Biochemist: The target is anhydro-N-acetylmuramic acid kinase from Shimia, an enzyme of bacterial cell wall recycling. Its sequence is: MRLNTASFETSRLLVRACRLQDASALTNLMTPSISKWVAAWPTPLTLEATKSILTAAINAAQDGLAFGAVVIAKDTQHIIGWCKLDISESHAELGYWIGEAYQRNGFALELSQGAIAFTFEDLKLDVLRAGAQVENIGSLALLKKLGMTRQNQQSVWAPARKRFEMCEFWSLTSTT

The starting design is a 73-residue minibinder: YEGETPAEIKARQMREMEENYKDFVKVHRKEKGDPNLPITLADVDHYIEAMKRVYGNTPAVAEIREVLKKRLN

Backbone model:
Amino acid sequence: MRLNTASFETSRLLVRACRLQDASALTNLMTPSISKWVAAWPTPLTLEATKSILTAAINAAQDGLAFGAVVIAKDTQHIIGWCKLDISESHAELGYWIGEAYQRNGFALELSQGAIAFTFEDLKLDVLRAGAQVENIGSLALLKKLGMTRQNQQSVWAPARKRFEMCEFWSLTSTT
Amino acid sequence: YEGETPAEIKARQMREMEENYKDFVKVHRKEKGDPNLPITLADVDHYIEAMKRVYGNTPAVAEIREVLKKRLN
Repeated sequence: MRLNTASFETSRLLVRACRLQDASALTNLMTPSISKWVAAWPTPLTLEATKSILTAAINAAQDGLAFGAVVIAKDTQHIIGWCKLDISESHAELGYWIGEAYQRNGFALELSQGAIAFTFEDLKLDVLRAGAQVENIGSLALLKKLGMTRQNQQSVWAPARKRFEMCEFWSLTSTT
Repeated sequence: YEGETPAEIKARQMREMEENYKDFVKVHRKEKGDPNLPITLADVDHYIEAMKRVYGNTPAVAEIREVLKKRLN
């Protein structure tokens, strides 16, 4: 699988490998309410910081170590969020965010279901993992709704906020 | 990036990770209540997992891991 040109679709979403020209759209979508839940995305977010994040994802994709992607609403062709699968051996860790204006429309659930299928069917990996801060009730509820199994809580270093945050980690195993 | 080579990007990322590591160590020691607490390999590996989430599992992250491990001695 060539991760730097990969994509998957859901009913309403196209999720495709990111490109540097996506930086402006992602920069404009970021808000403090999103950033507080995602360790790698600071606020205020500069165009330069976004380009750095995209460059890292593109480089990792070339080595088969990540799928870094933009989430596009098919009906408008607008970028509405971000999705990343970090790959190690036969495991992937899912991270994502949806722009504030697009939240509470079922996109996070739809995106995550598509990412699960992509991980198991296209990437042929064995385990998908995801975590969220213990205070992020919405994300934790979504992980349960996805049929994932709670594994543990860990104190996690958050570089953007320079502090330790308690996160809960969940996993889903391929049933092949 | 404008005018940055792959080597310059790697060097910048390594500098960013070294600076953030200083904050990690400071906050870790503060939370344990010991300003001289020895940093362990497990602590370095914890920090590196956070860097992988920011930068990916890249050569820069692998290199900074080796640099930080050597400093434990």

Where does it sit?

Structural biologist: Its first two helices gather around target W157, P159 and F164, while its N-terminal end lies along the target helix bearing E48, S52 and T55. None of these binders has been made or assayed, so structures and binding effects alike are predictions.

Biochemist: The first step is R12F/F24W. In binder helix 1, R12 grazes target S52, and F24 rests on target W157 and F164. Is the pair deleterious to binding?

Structural biologist: Yes, it is predicted to be, so the starting design remains the current lead. F12 meets target E48, A49 and S52, and W24 keeps the same aromatic partners. However, binder H46 loses its hydrogen bonds to the target backbone. The larger ring at 24 may displace its neighbours, though neither substitution is tried alone.

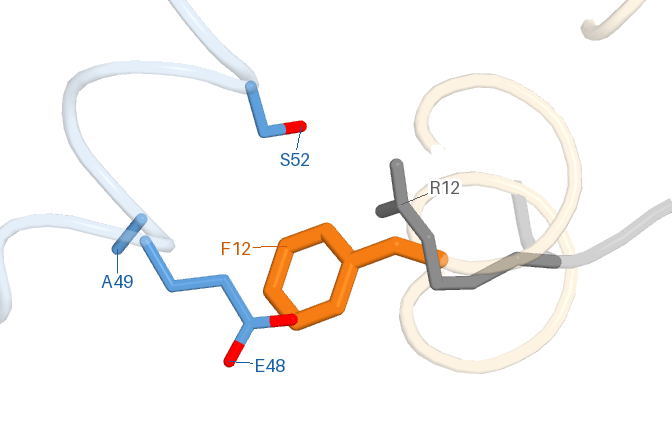
R12F is shown with the old side chain gray, the new one orange, and target E48, A49 and S52 blue. Throughout, dashed lines are the polar contacts of just the one model drawn; the text goes by what most predictions agree on, which may be fewer bonds.

Biochemist: Binder K26, in helix 1, has no lasting target contact, and loop residue N57 lies against target L65. Does K26E/N57A reduce affinity?

Structural biologist: No, predicted affinity increases, and this becomes the current lead. E26 has no steady partner either, A57 only brushes target L65, and binder R53 gains a backbone hydrogen bond to target K84. A smaller residue may let the loop settle, but the credit belongs to the pair.

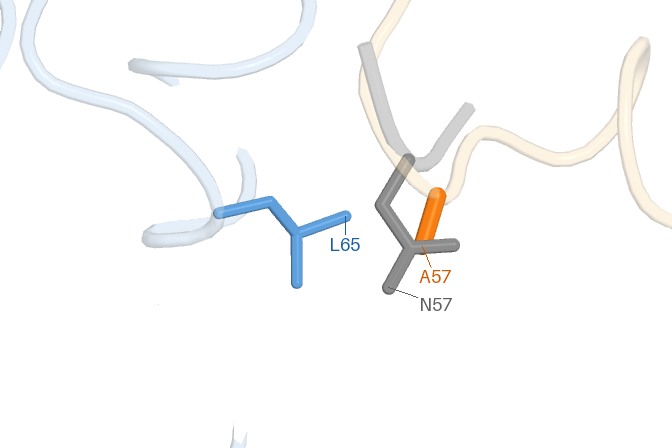
N57A is shown beside target L65.

Biochemist: Binder V27 touches target W157 and F164, and A50, in helix 2, touches the same tryptophan. With V27Q/A50Y, does the binder hold on any differently?

Structural biologist: Yes, its modelled hold weakens, so the pair is dropped. Q27 keeps both contacts and Y50 spreads over target V156, W157 and P159, but binder H46 loses its bond to target S155 and its contact with F164. Added polarity or bulk may suit this hydrophobic patch poorly.

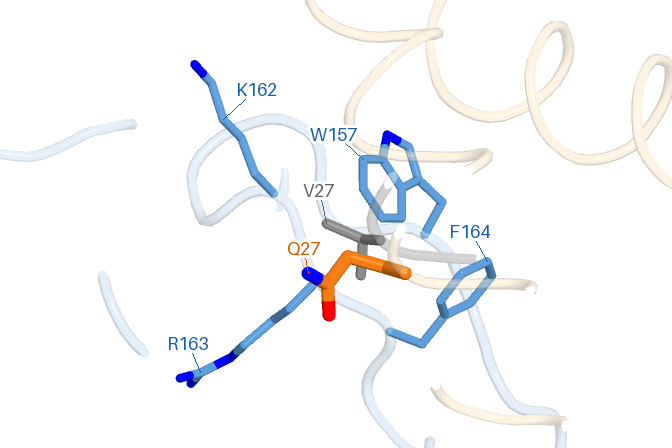
V27Q is shown with target W157, K162, R163 and F164.

Biochemist: Binder G56, in the loop after helix 2, skims target A60 and K84. Is G56S deleterious?

Structural biologist: No, it is predicted to be advantageous, and it joins the current lead. Serine forms a hydrogen bond to target D86. A small hydroxyl group suits a carboxylate, which may explain the gain here.

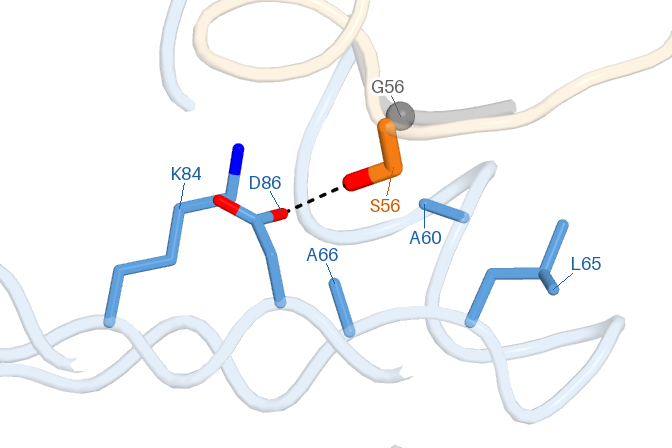
G56S is shown among target A60, L65, A66, K84 and D86.

Biochemist: Binder V27 sits on target W157 and F164, while A57 hardly reaches target L65. Does V27I/A57M reduce affinity?

Structural biologist: Yes, computed affinity falls sharply, and the current lead stands. I27 keeps the same partners and M57 now lies against target L65. Crowding is possible at either position, but the contacts do not explain so large a loss.

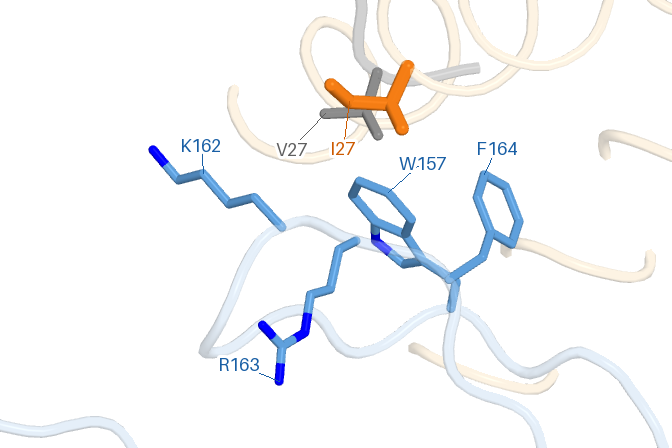
V27I is shown with target W157, K162, R163 and F164.

Biochemist: Binder A50 contacts target W157, and S56 bonds to target D86. If we swap in A50Y/S56K, does the hold change?

Structural biologist: Yes, it is predicted to be far weaker, and neither is kept. The binder cannot be placed reliably, so its new contacts are unknown. Both variants containing A50Y fare worse, which suggests limited room there, although lysine near target K84 could also be unfavorable.

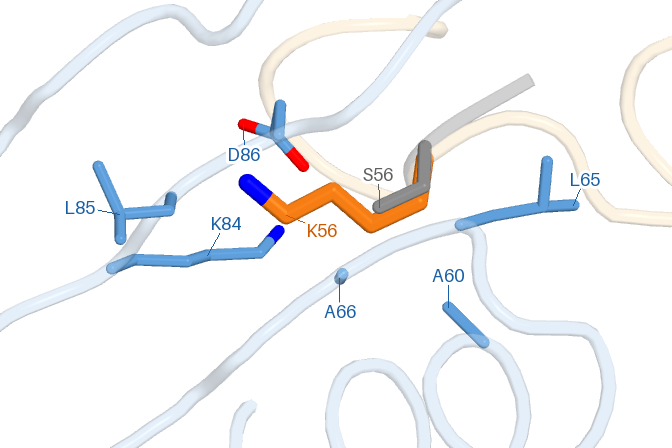
S56K is overlaid on the earlier design's pose, near target K84, L85 and D86.

Biochemist: Binder Y1 hydrogen-bonds to the backbone of target E48 and leans on K51 and S52. Is Y1M deleterious?

Structural biologist: No, it is neutral in the prediction, and the current lead keeps tyrosine. M1 only grazes target K51, and several contacts shift elsewhere. The terminal ring therefore seems dispensable.

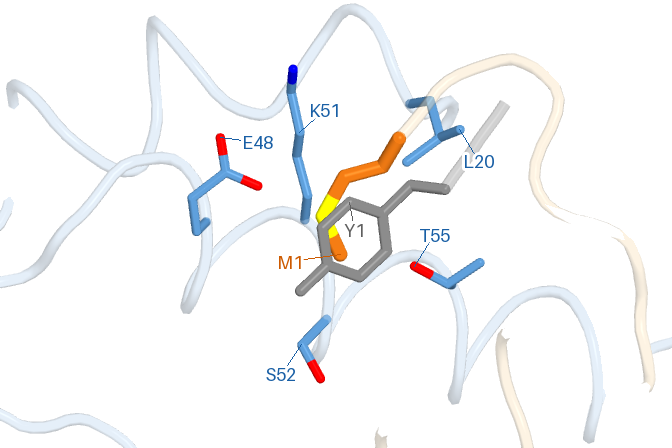
Y1M is shown with target L20, E48, K51, S52 and T55.

Biochemist: Binder Y47, in helix 2, rests against target W157, and S56 bonds to target D86. Does Y47R/S56N reduce affinity?

Structural biologist: Yes, expected affinity drops greatly, so the pair is discarded. No trustworthy arrangement of the complex emerges. Replacing an aromatic ring with a charge beside target W157 is a plausible cause, but the asparagine may contribute.

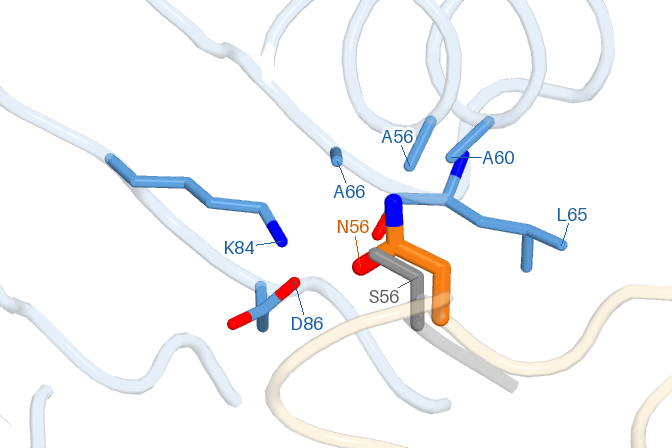
S56N is overlaid on the earlier design's pose, near target A60, K84 and D86.

Biochemist: Binder D23, in helix 1, touches target W157 and forms a salt bridge with target K162. Does the D23E variant hold on any differently?

Structural biologist: Not really; the modelled hold is much the same, and aspartate stays. E23 touches both residues but loses the salt bridge. Either that bridge matters little, or new contacts elsewhere, such as binder A50 with target P159, compensate.

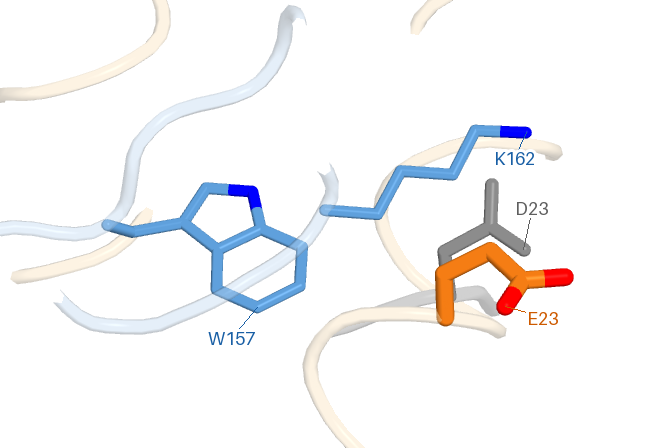
D23E is shown beside target W157 and K162.

Biochemist: Binder S56 has its hydrogen bond to target D86. Is S56H deleterious?

Structural biologist: No, it is computed to be neutral, so serine remains. Histidine keeps the bond and adds contacts with target A56, A57, A60, A66 and K84. A larger residue can apparently fit here, but the extra packing brings no evident benefit.

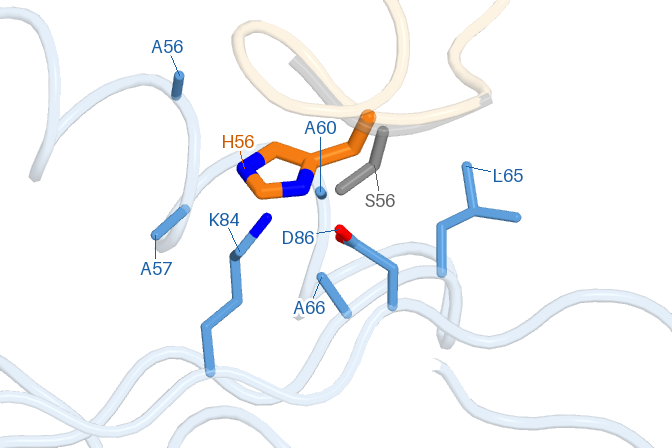
S56H is shown among target A56, A57, A60, A66, K84 and D86.

Biochemist: Binder Y1 meets target E48, K51 and S52, while E31, in helix 1, just reaches target F164. Does Y1F/E31L reduce affinity?

Structural biologist: Yes, predicted affinity decreases steeply, and the current lead is unchanged. The placement is too uncertain to read contacts from. Since position 1 tolerates methionine, suspicion falls on E31L, perhaps because it puts a greasy side chain at an exposed edge.

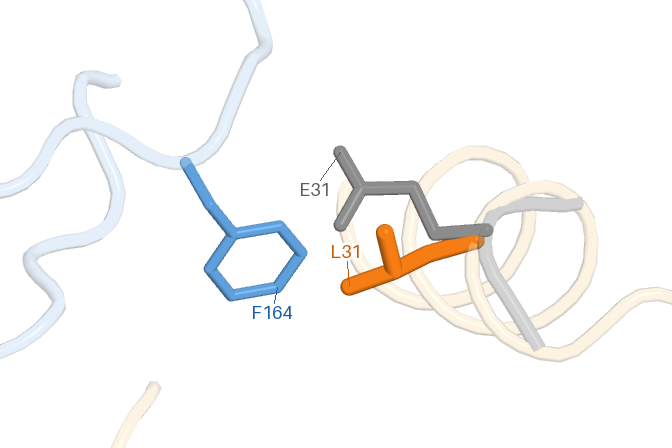
E31L is overlaid on the earlier design's pose, beside target F164.

Biochemist: In the current lead, binder R12 hydrogen-bonds to target S52, and A57 brushes target L65. Does R12N/A57Y alter the hold?

Structural biologist: Yes, the binder is predicted to hold less well, so both are left behind. N12 has no steady partner, and Y57 still scarcely meets target L65. The lost hydrogen bond or the unused bulk could be responsible.

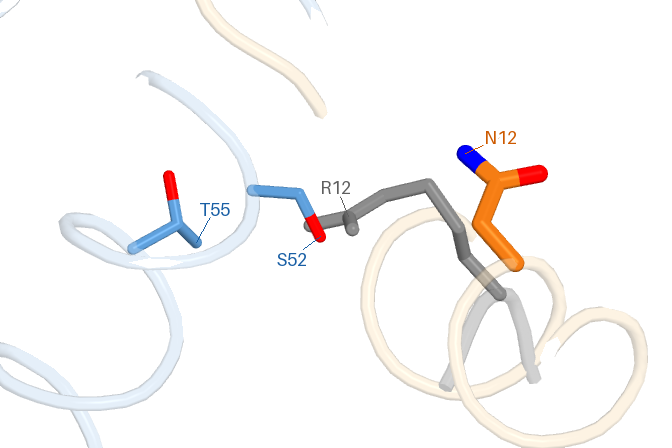
R12N is shown with target S52 and T55.

Biochemist: Binder P6, in helix 1, makes no stable contact. H46, in helix 2, bonds to the backbone of target S155 and W157 and touches F164. Is P6K/H46Q deleterious?

Structural biologist: No, it is predicted to be advantageous, and it becomes the current lead. K6 gains a hydrogen bond to target N59 and a salt bridge with D63. Q46 keeps the bond to target S155 and the F164 contact, but not the bond to W157. The new charge pair may help, as may removing a helical proline, but glutamine's share cannot be separated.

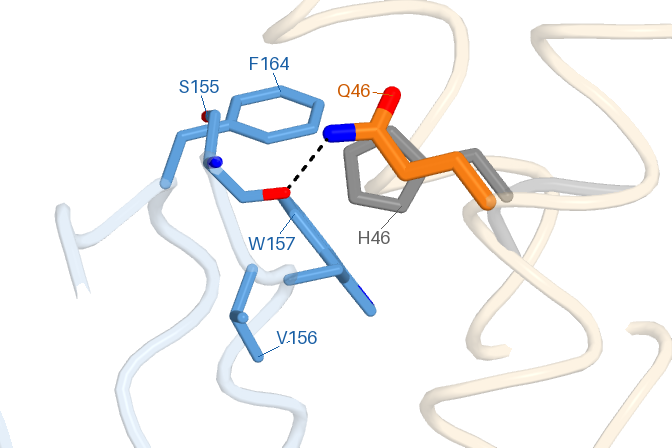
H46Q is shown with target S155, V156, W157 and F164.

Biochemist: Binder Y1 now lies against target E48, K51 and S52, and I9, in helix 1, against target T55. Does Y1F/I9L reduce affinity?

Structural biologist: No, computed affinity seems steady, and the pair is not adopted. F1 keeps the same partners, while L9 touches target T55 and N59, and binder K6 loses its bond to that asparagine. The tolerance of Y1F here points further toward E31L as the cause of the earlier loss.

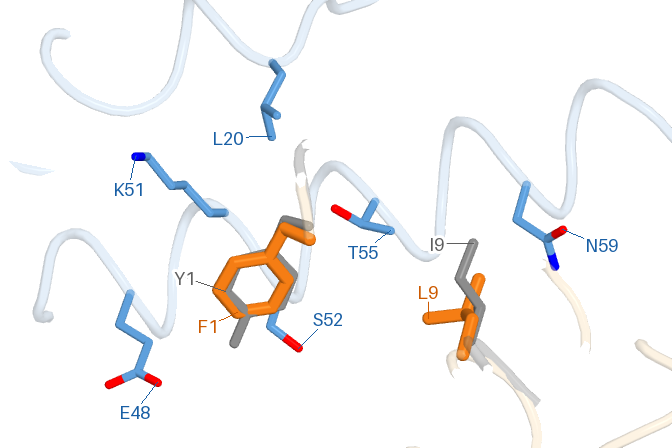
Y1F/I9L is shown with target E48, K51, S52, T55 and N59.

Biochemist: Binder S56 now bonds to both target K84 and D86. With the reversion S56G, does the binder hold on differently?

Structural biologist: Not really; the predicted hold is as before, and the current lead retains serine. Glycine loses both bonds and only skims target A60, while binder R53 gains a backbone hydrogen bond to target K84. That may compensate, so serine's earlier advantage seems to depend on the surrounding sequence.

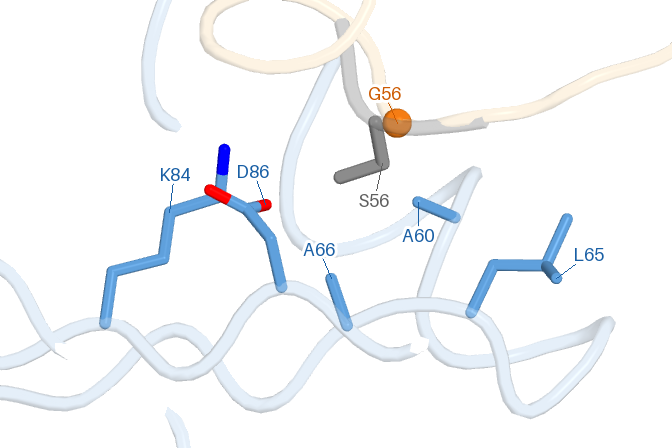
S56G is shown among target A60, L65, A66, K84 and D86.

Biochemist: Binder E16, in helix 1, makes only glancing contact with target S52. Is E16Y deleterious?

Structural biologist: No, it is modelled as neutral, and glutamate stays. Y16 reaches target P159, and binder R12 and Q13 gain bonds to the target backbone, but binder K6 loses its links to target N59 and D63. The gains and losses may cancel.

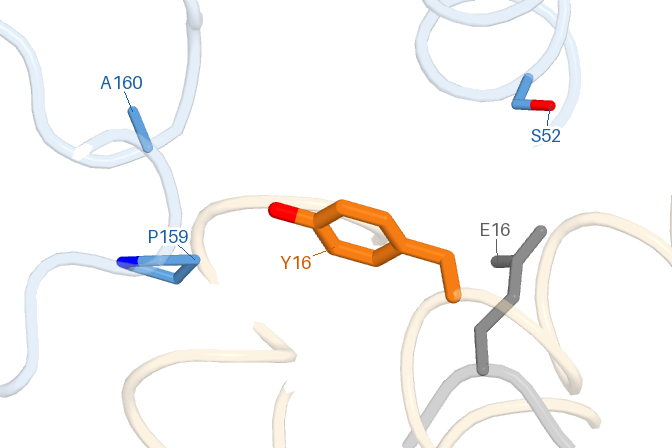
E16Y is shown with target S52, P159 and A160.

Biochemist: Which design comes out best overall?

Structural biologist: The current lead, carrying P6K/K26E/H46Q/G56S/N57A. It is predicted to bind far better than the start, with a confidently modelled interface. Its sequence is: YEGETKAEIKARQMREMEENYKDFVEVHRKEKGDPNLPITLADVDQYIEAMKRVYSATPAVAEIREVLKKRLN

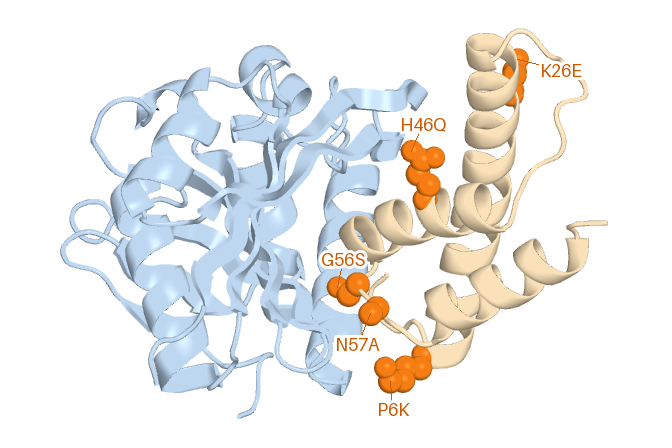
The final complex is shown with the target pale blue, the binder pale orange, and side chains that differ from the start as orange spheres.

Biochemist: What does this target want from a binder?

Structural biologist: The predictions favor a snug, largely hydrophobic cover over target W157, P159 and F164. The binder supplies it with aromatic F24 and Y47, compact V27 and A50, and aliphatic M51 and V54. Polar partners surround that centre: binder N20 bonds to target W157 and P159, Q46 to the backbone of target S155, and R12 to target S52, while positive K6 and R53 pair with target D63 and E93, respectively.

In the binder's loop, the favored designs have alanine at 57 and serine at 56, though histidine or glycine can match that serine in some backgrounds. Binder positions 1, 9, 16 and 23 tolerate the alternatives tried. The predictions argue against extra bulk at binder positions 24, 27, 50 and 57, and against replacing R12, E31 or Y47, although each of those cautions rests on paired substitutions.